# Editing a nanobody against a death-on-curing family toxin

The target is an archaeal death-on-curing family toxin from a type II toxin-antitoxin system.

Target sequence: MTGIKRDVISKHAIIKINKSIGESGVFRDEGILDYVLYNVMRSRGVNRKSAILMVGIAKNHPFVDGNKRTAYESTKVFLSLHGKKLKVKNERTKLDALFRIANGTYNINDVTIWIANHTK

Starting nanobody, numbered sequentially rather than by an antibody scheme: EVQLVESGGGLVQAGGFLRLSCELRGSTFGTGFDAWFRQAPGKEREFVAGMGRSTYYAEFVKGRFTISRDNAKSTVYLQMSSLKPEDTAIYFCARLVEPDDEEELYADVYWGRGTQVTVSS

This is the structural model for those sequences.
């Protein structure tokens, strides 16, 4: 396996997303995001990569603020880069998932299934 | 054209050591994450060690391997010691590179061709 593989969202894009939702783009701990992106890189499958990204940001808080919203929006962008549309019918369903991720009730496998159930 | 070229693999006795090198050619050796992965026959590729702002090691490493960088030589190293037969695998380096263009949504992941490490008992 050699060459370029375009299946990891850039750190610049995630910072821009944090800013676009009204936050500062400032890291609480940049190393957390570095580790999240390593885990995305080493995993296989768009839904699993998306789950790693979403859980990693929402639960571990790389930014000073806006981590849940950044996690969701970054995951939407990542899925769209792979031709998939994350489509959640209402705000309550989204917030419930993000809350369960942040408090540890949903693990990576749970979120992978959740993403699969909410994408086309 | 960006290339990662691994070297330093070979046959070694258990308890021995090797230093793997991964040279980046055809691009600026800048910010990014460097990692070593390995793949034994019939197994999935697994993470060994990574380096960005911090260093990260798989649990099976247990202090036996050290990742390092020489920016002047555009080279990443994996110093391996206390080698065991179960370390036998093809070792690949990889680099996750942030794009120069801040509008680019992808980070590029470059993979090398691999270098064989064989540890005899």

Structures and outcomes are computed, not measured: each effect reflects how a structure prediction model scores the interface.

## 1. Tyr106Val

What happens when this CDR3 tyrosine shrinks to valine?

Prediction: Modelled binding is essentially unchanged, and the starting design remains the running best. Tyrosine rests against target Arg6 and Leu81 and hydrogen-bonds to the Leu81 backbone. Valine keeps both neighbours without that bond, suggesting the bond is dispensable.

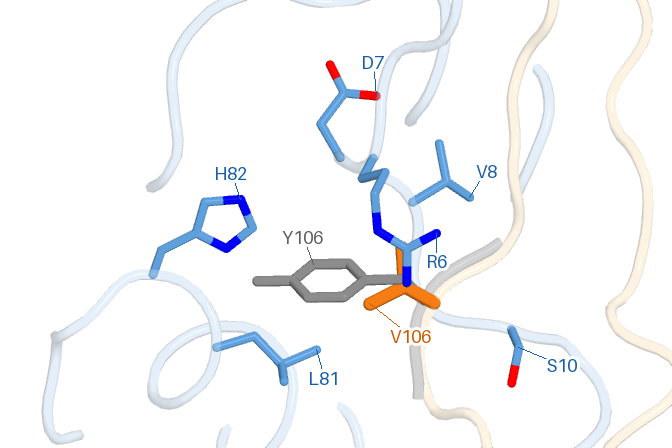
Tyr106Val, with the old side chain gray, the new one orange, and target residues including Arg6 and Leu81 blue. The close-ups each come from a single predicted structure, whose polar contacts are dashed; the text follows the consensus of the predictions, so the two can differ.

## 2. Leu96Phe

How does phenylalanine compare with leucine at this CDR3 position?

Prediction: The candidate is inferior by the score and is dropped. Leucine contacts target Val8, whereas the variant cannot be placed reliably. Both side chains are hydrophobic, so the ring's size or shape may be responsible.

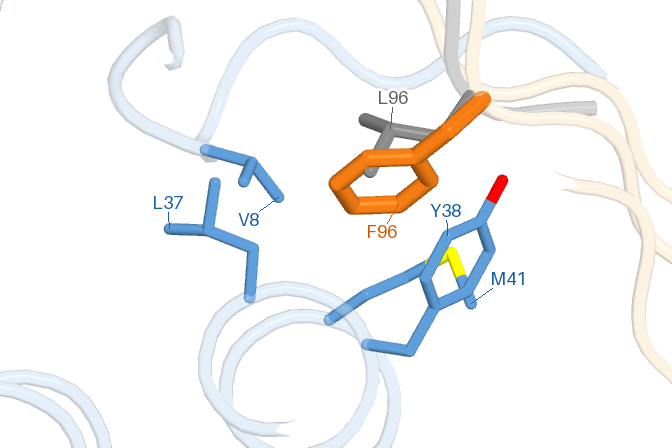
Leu96Phe near target Val8, Leu37, Tyr38 and Met41.

## 3. Ala107Asp

What does a negative charge do here in CDR3?

Prediction: Expected binding is reduced, so alanine stays. It lies against target Ser10 and forms a backbone hydrogen bond with target Val8. The variant has no dependable pose, but closely paired backbones could leave a carboxylate short of space and water.

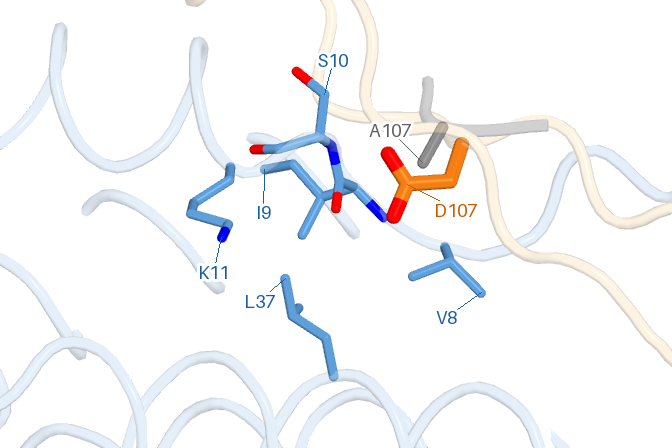
Ala107Asp laid onto the earlier design's pose, beside target Val8, Ile9 and Ser10.

## 4. Ala107Asn

How does neutral asparagine fare at the same position?

Prediction: The edit is predicted to destabilize the complex and is discarded. With the pose uncertain, the fate of the contacts to target Val8 and Ser10 is unknown. Asparagine resembles aspartate in size, implicating bulk or polarity rather than charge alone.

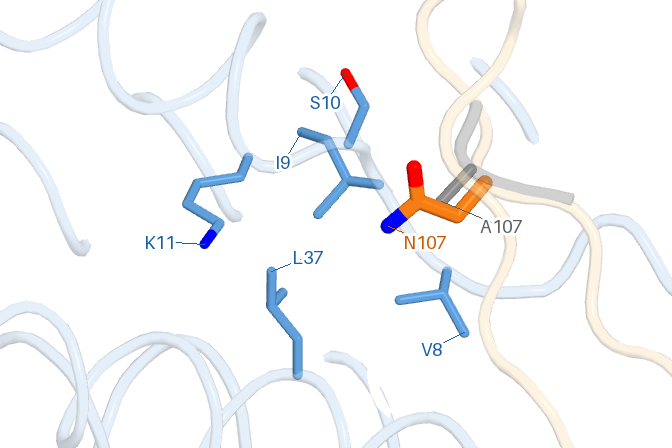
Ala107Asn beside target Val8, Ile9 and Ser10.

## 5. Ala35Tyr

What follows from enlarging this CDR1 alanine to tyrosine?

Prediction: By the score, the candidate is inferior, and alanine is retained. Alanine only grazes target Tyr38 and Met41. No trustworthy complex emerges with tyrosine, perhaps because the gap cannot hold a ring.

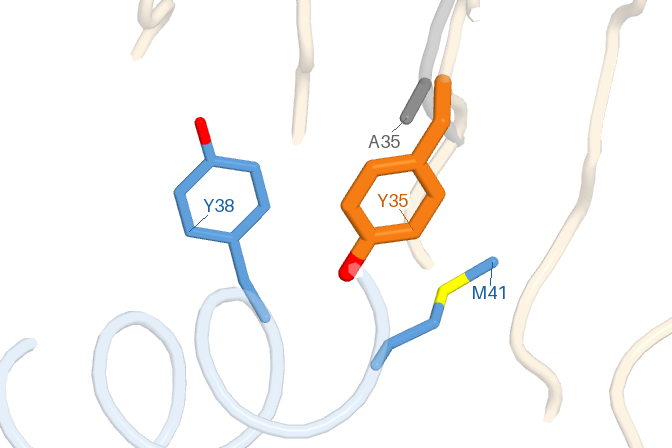
Ala35Tyr with target Tyr38 and Met41.

## 6. Asp34Ser

Does removing this CDR1 charge matter?

Prediction: Computed binding is about the same, leaving the running best in place. Neither residue touches the target consistently in this comparison. Elsewhere, binder Ala35 and Phe37 gain contact with target Tyr38, and binder Trp111 with target Met41, without evident benefit.

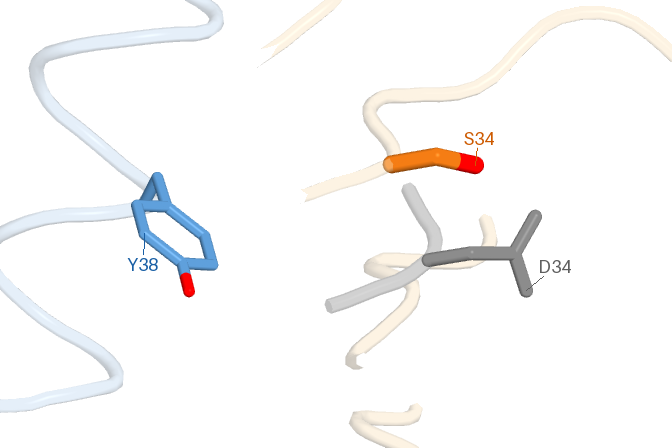
The binder's Asp34Ser edit near target Tyr38.

## 7. Val109Glu

What is the effect of exchanging this hydrophobic CDR3 residue for an acid?

Prediction: The candidate roughly ties by the score and is not adopted. Both residues contact target Val8 and Met41. Valine's backbone bond to target Lys5 gives way to a hydrogen bond from glutamate to the backbone of target Asp7. Repulsion from that aspartate may offset any gain.

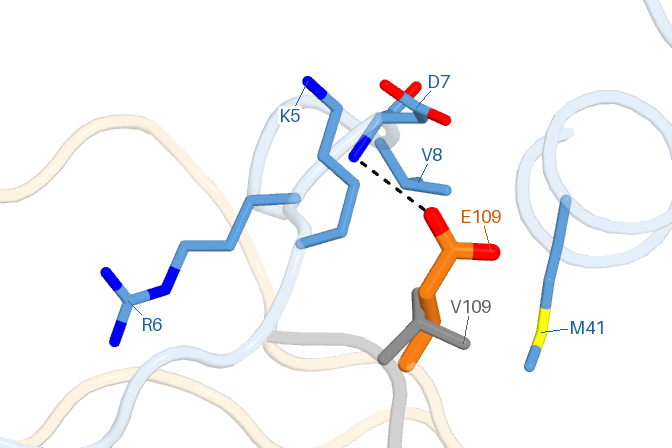
Val109Glu among target Lys5, Asp7, Val8 and Met41.

## 8. Phe33Lys

How does flexible, positive lysine compare with this CDR1 ring?

Prediction: Modelled binding is improved, and the candidate becomes the running best. Lysine keeps phenylalanine's contact with target Tyr38 and also reaches target Asp34, whose negative charge may compensate for target Lys11 nearby. Shifts elsewhere could contribute: binder Tyr56 now leans on target Gly31, although binder Phe47 leaves target Arg42.

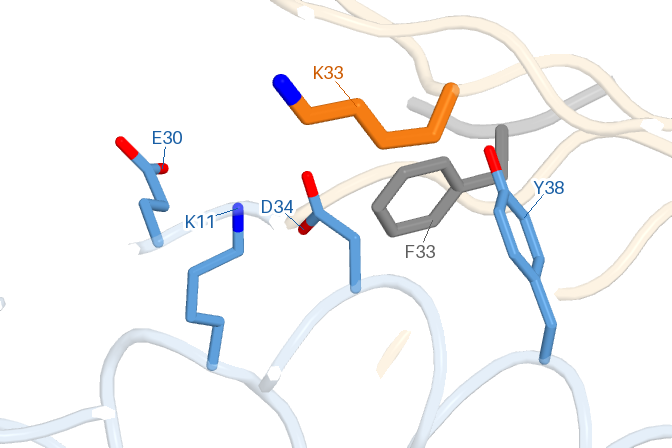
Phe33Lys with target Lys11, Glu30, Asp34 and Tyr38.

## 9. Gly52Arg

What happens when this CDR2 glycine becomes arginine?

Prediction: Expected binding is sharply reduced, so glycine stays. It has no persistent target contact and the variant's placement is uncertain, so contacts do not explain the loss. The loop may need glycine's small size or backbone freedom.

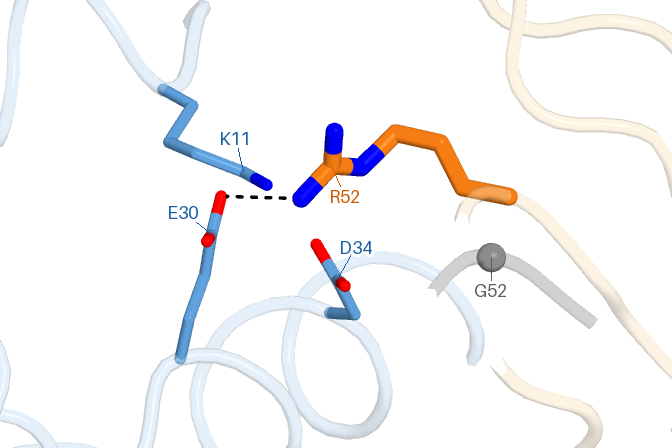
Gly52Arg near target Lys11, Glu30 and Asp34.

## 10. Ala107Val

How does a nonpolar replacement for this CDR3 alanine fare?

Prediction: Valine is far inferior by the score and is rejected. Alanine fits against target Val8 and Ser10, while the variant yields no reliable arrangement. Acidic, neutral polar and hydrophobic replacements all score lower, making limited space the simplest inference.

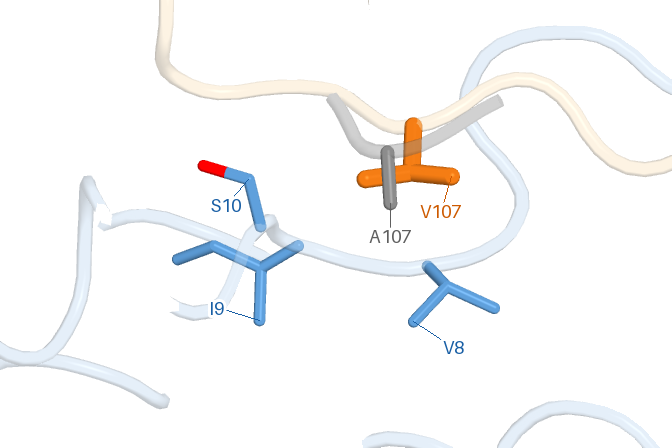
Ala107Val beside target Val8, Ile9 and Ser10.

## 11. Val109Ile

What difference does one extra carbon make here in CDR3?

Prediction: Isoleucine is predicted to destabilize the complex greatly, and valine remains. Valine sits against target Val8 and Met41, but the variant cannot be positioned with confidence. Longer glutamate is tolerated in the starting design, so branching and shape may matter more than size.

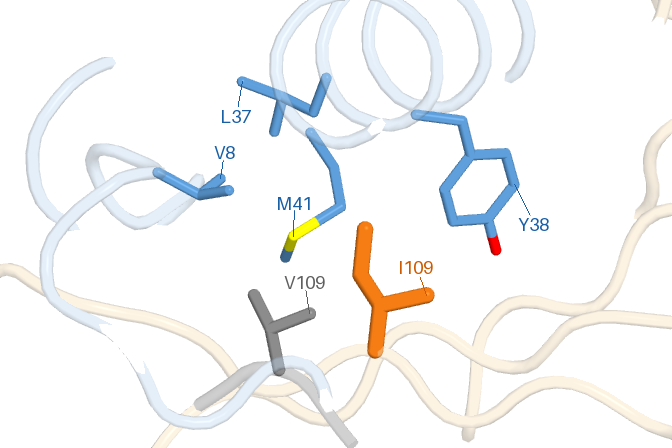
Val109Ile near target Val8, Leu37, Tyr38 and Met41.

## 12. Tyr106Leu

What does leucine do in place of this CDR3 tyrosine?

Prediction: Computed binding is greatly improved, making Phe33Lys + Tyr106Leu the running best. Leucine gives up the hydrogen bond to target Leu81, still touches target Arg6 and Leu81, and adds target Phe78. It plausibly fits this largely hydrophobic patch better than tyrosine while reaching farther than valine. Nearby, binder Leu105 meets target Ala13, and binder Val109 recovers the backbone bond to target Lys5 seen in the starting design.

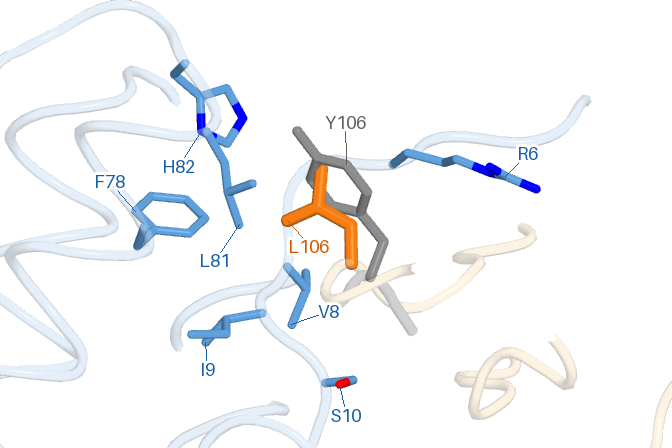
Tyr106Leu among target Arg6, Phe78 and Leu81.

## 13. Glu98His

How does histidine compare with this CDR3 glutamate?

Prediction: The score ranks histidine as inferior, so glutamate is kept. Both lie against target Ser10 and Lys11, but histidine loses the hydrogen bonds to the backbone of target Lys11 and His12. A carboxylate probably suits the exposed amides at this helix start. Binder Asp108 also loses its salt bridge to target Arg6.

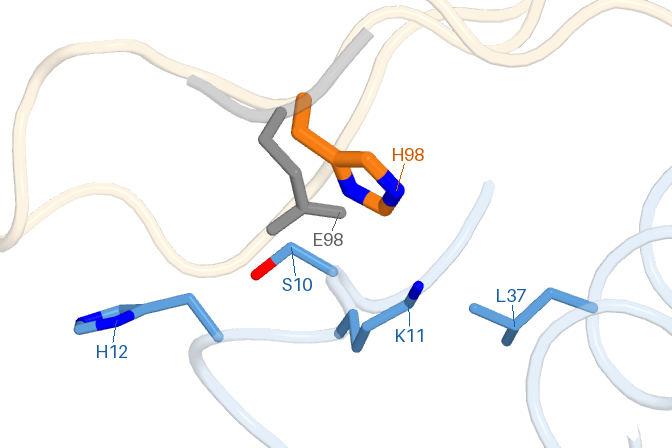
Glu98His with target Ser10, Lys11 and His12.

## 14. Tyr56Leu

What results from replacing this CDR2 tyrosine with leucine?

Prediction: The edit is predicted to stabilize the complex and joins the running best. Tyrosine touches target Gly31 and hydrogen-bonds to target Asp29. Leucine forgoes that bond and settles along the target helix against Gly31, Asp34, Tyr35 and Tyr38. The broader packing seems to outweigh the lost polar contact.

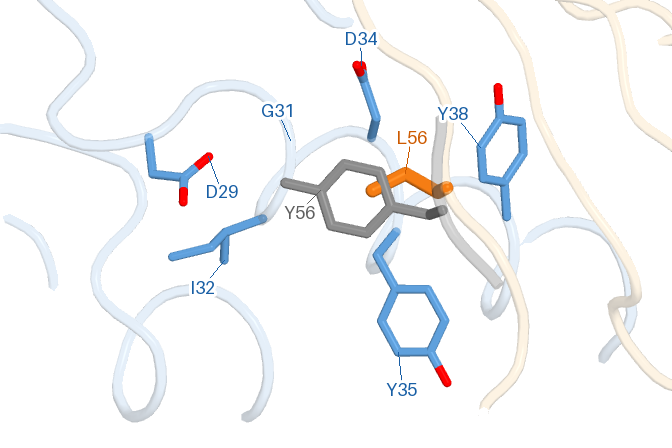
Tyr56Leu with target Asp29, Gly31, Asp34, Tyr35 and Tyr38.

## 15. Leu106Phe

What if CDR3 position 106 carries a ring without tyrosine's hydroxyl?

Prediction: Modelled binding is reduced, and leucine stays. Phenylalanine retains target Arg6, Phe78 and Leu81 as neighbours and adds Val8 and Ile9, but binder Glu104 loses its salt bridge to target Arg6. Despite its wider reach, the ring may fit the surrounding loop less well.

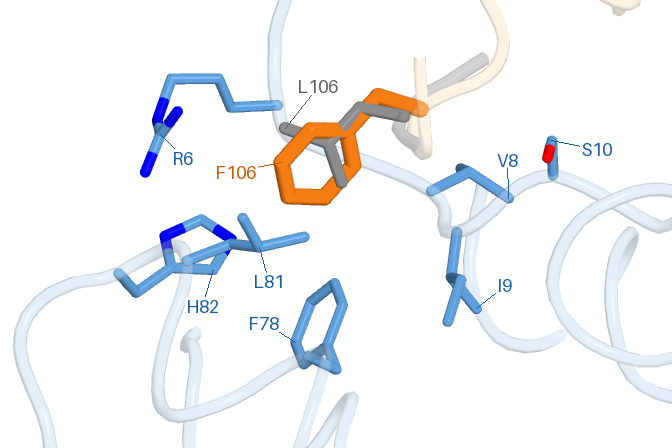
Leu106Phe among target Arg6, Val8, Ile9, Phe78 and Leu81.

## 16. Val109Leu

How does leucine, which branches farther from the backbone, fare here in CDR3?

Prediction: Expected binding is effectively unchanged, so valine is retained. Leucine keeps target Met41, trades contact with target Lys5 and Val8 for Asp7, and shifts the backbone bond from target Lys5 to Ile4. Like glutamate, it is unbranched at the first side-chain carbon, which may permit adjustments unavailable to isoleucine.

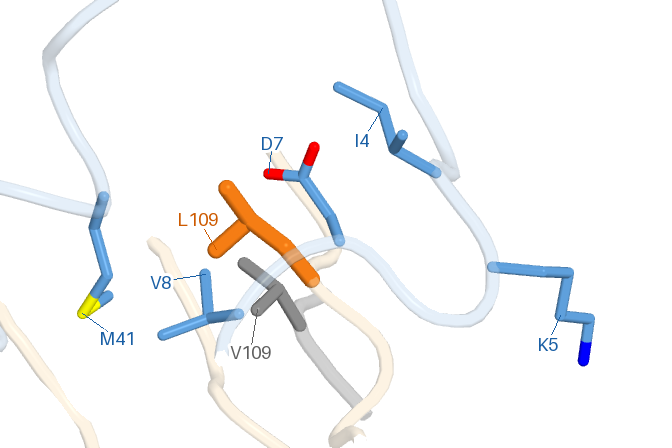
Val109Leu with target Ile4, Lys5, Asp7, Val8 and Met41.

## 17. Gly50Phe

What does a ring do in place of this CDR2 glycine?

Prediction: The candidate is markedly inferior by the score and is set aside. Glycine only brushes target Tyr38, while phenylalanine presses against target Asp34 and Tyr38. However, binder Met51 loses its backbone hydrogen bond to that tyrosine, and binder Leu56 loses contact with that aspartate. The ring appears to displace its neighbours.

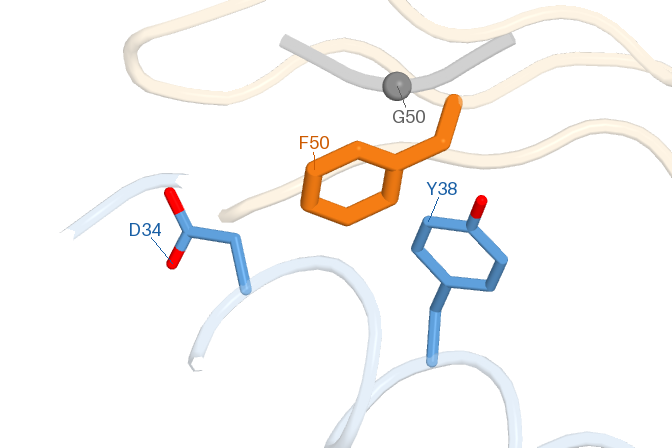
Gly50Phe beside target Asp34 and Tyr38.

## What this target wants from a binder

The overall best design, Phe33Lys + Tyr56Leu + Tyr106Leu, is far superior to the start by the score and has a confidently modelled interface.

Final sequence: EVQLVESGGGLVQAGGFLRLSCELRGSTFGTGKDAWFRQAPGKEREFVAGMGRSTLYAEFVKGRFTISRDNAKSTVYLQMSSLKPEDTAIYFCARLVEPDDEEELLADVYWGRGTQVTVSS

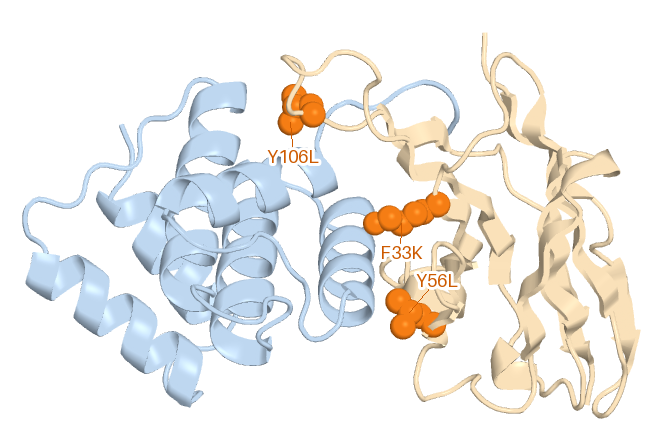
The final complex, with the target pale blue, the binder pale orange and the side chains of Phe33Lys + Tyr56Leu + Tyr106Leu as orange spheres.

The predictions favor a CDR3 that pairs backbones with the target, joining binder Leu105, Ala107 and Val109 to target Ser10, Val8 and Lys5, respectively. They prefer small alanine at 107 and leucine at 106, facing target Phe78 and Leu81. Position 109 accepts valine, leucine or glutamate. Acidic side chains flank this pairing: binder Glu98 bonds to the backbone of target Lys11 and His12, while binder Glu104 and Asp108 form salt bridges with target Arg6.

Along the target helix bearing Tyr38 and Met41, the modelled interface uses nonpolar binder residues: Ala35, Phe37, Phe47, Leu56, Leu96 and Trp111. Binder Arg53 adds a salt bridge to target Glu30. Lysine is favored over phenylalanine at binder position 33, though its packing does not persist in the final model and the reason remains uncertain.

The predictions disfavor added bulk at binder Ala35, Gly50, Gly52 and Ala107, as well as phenylalanine at 96 or 106, histidine at 98 and isoleucine at 109. They favor side chains that fit the available space over those that merely touch more of the target.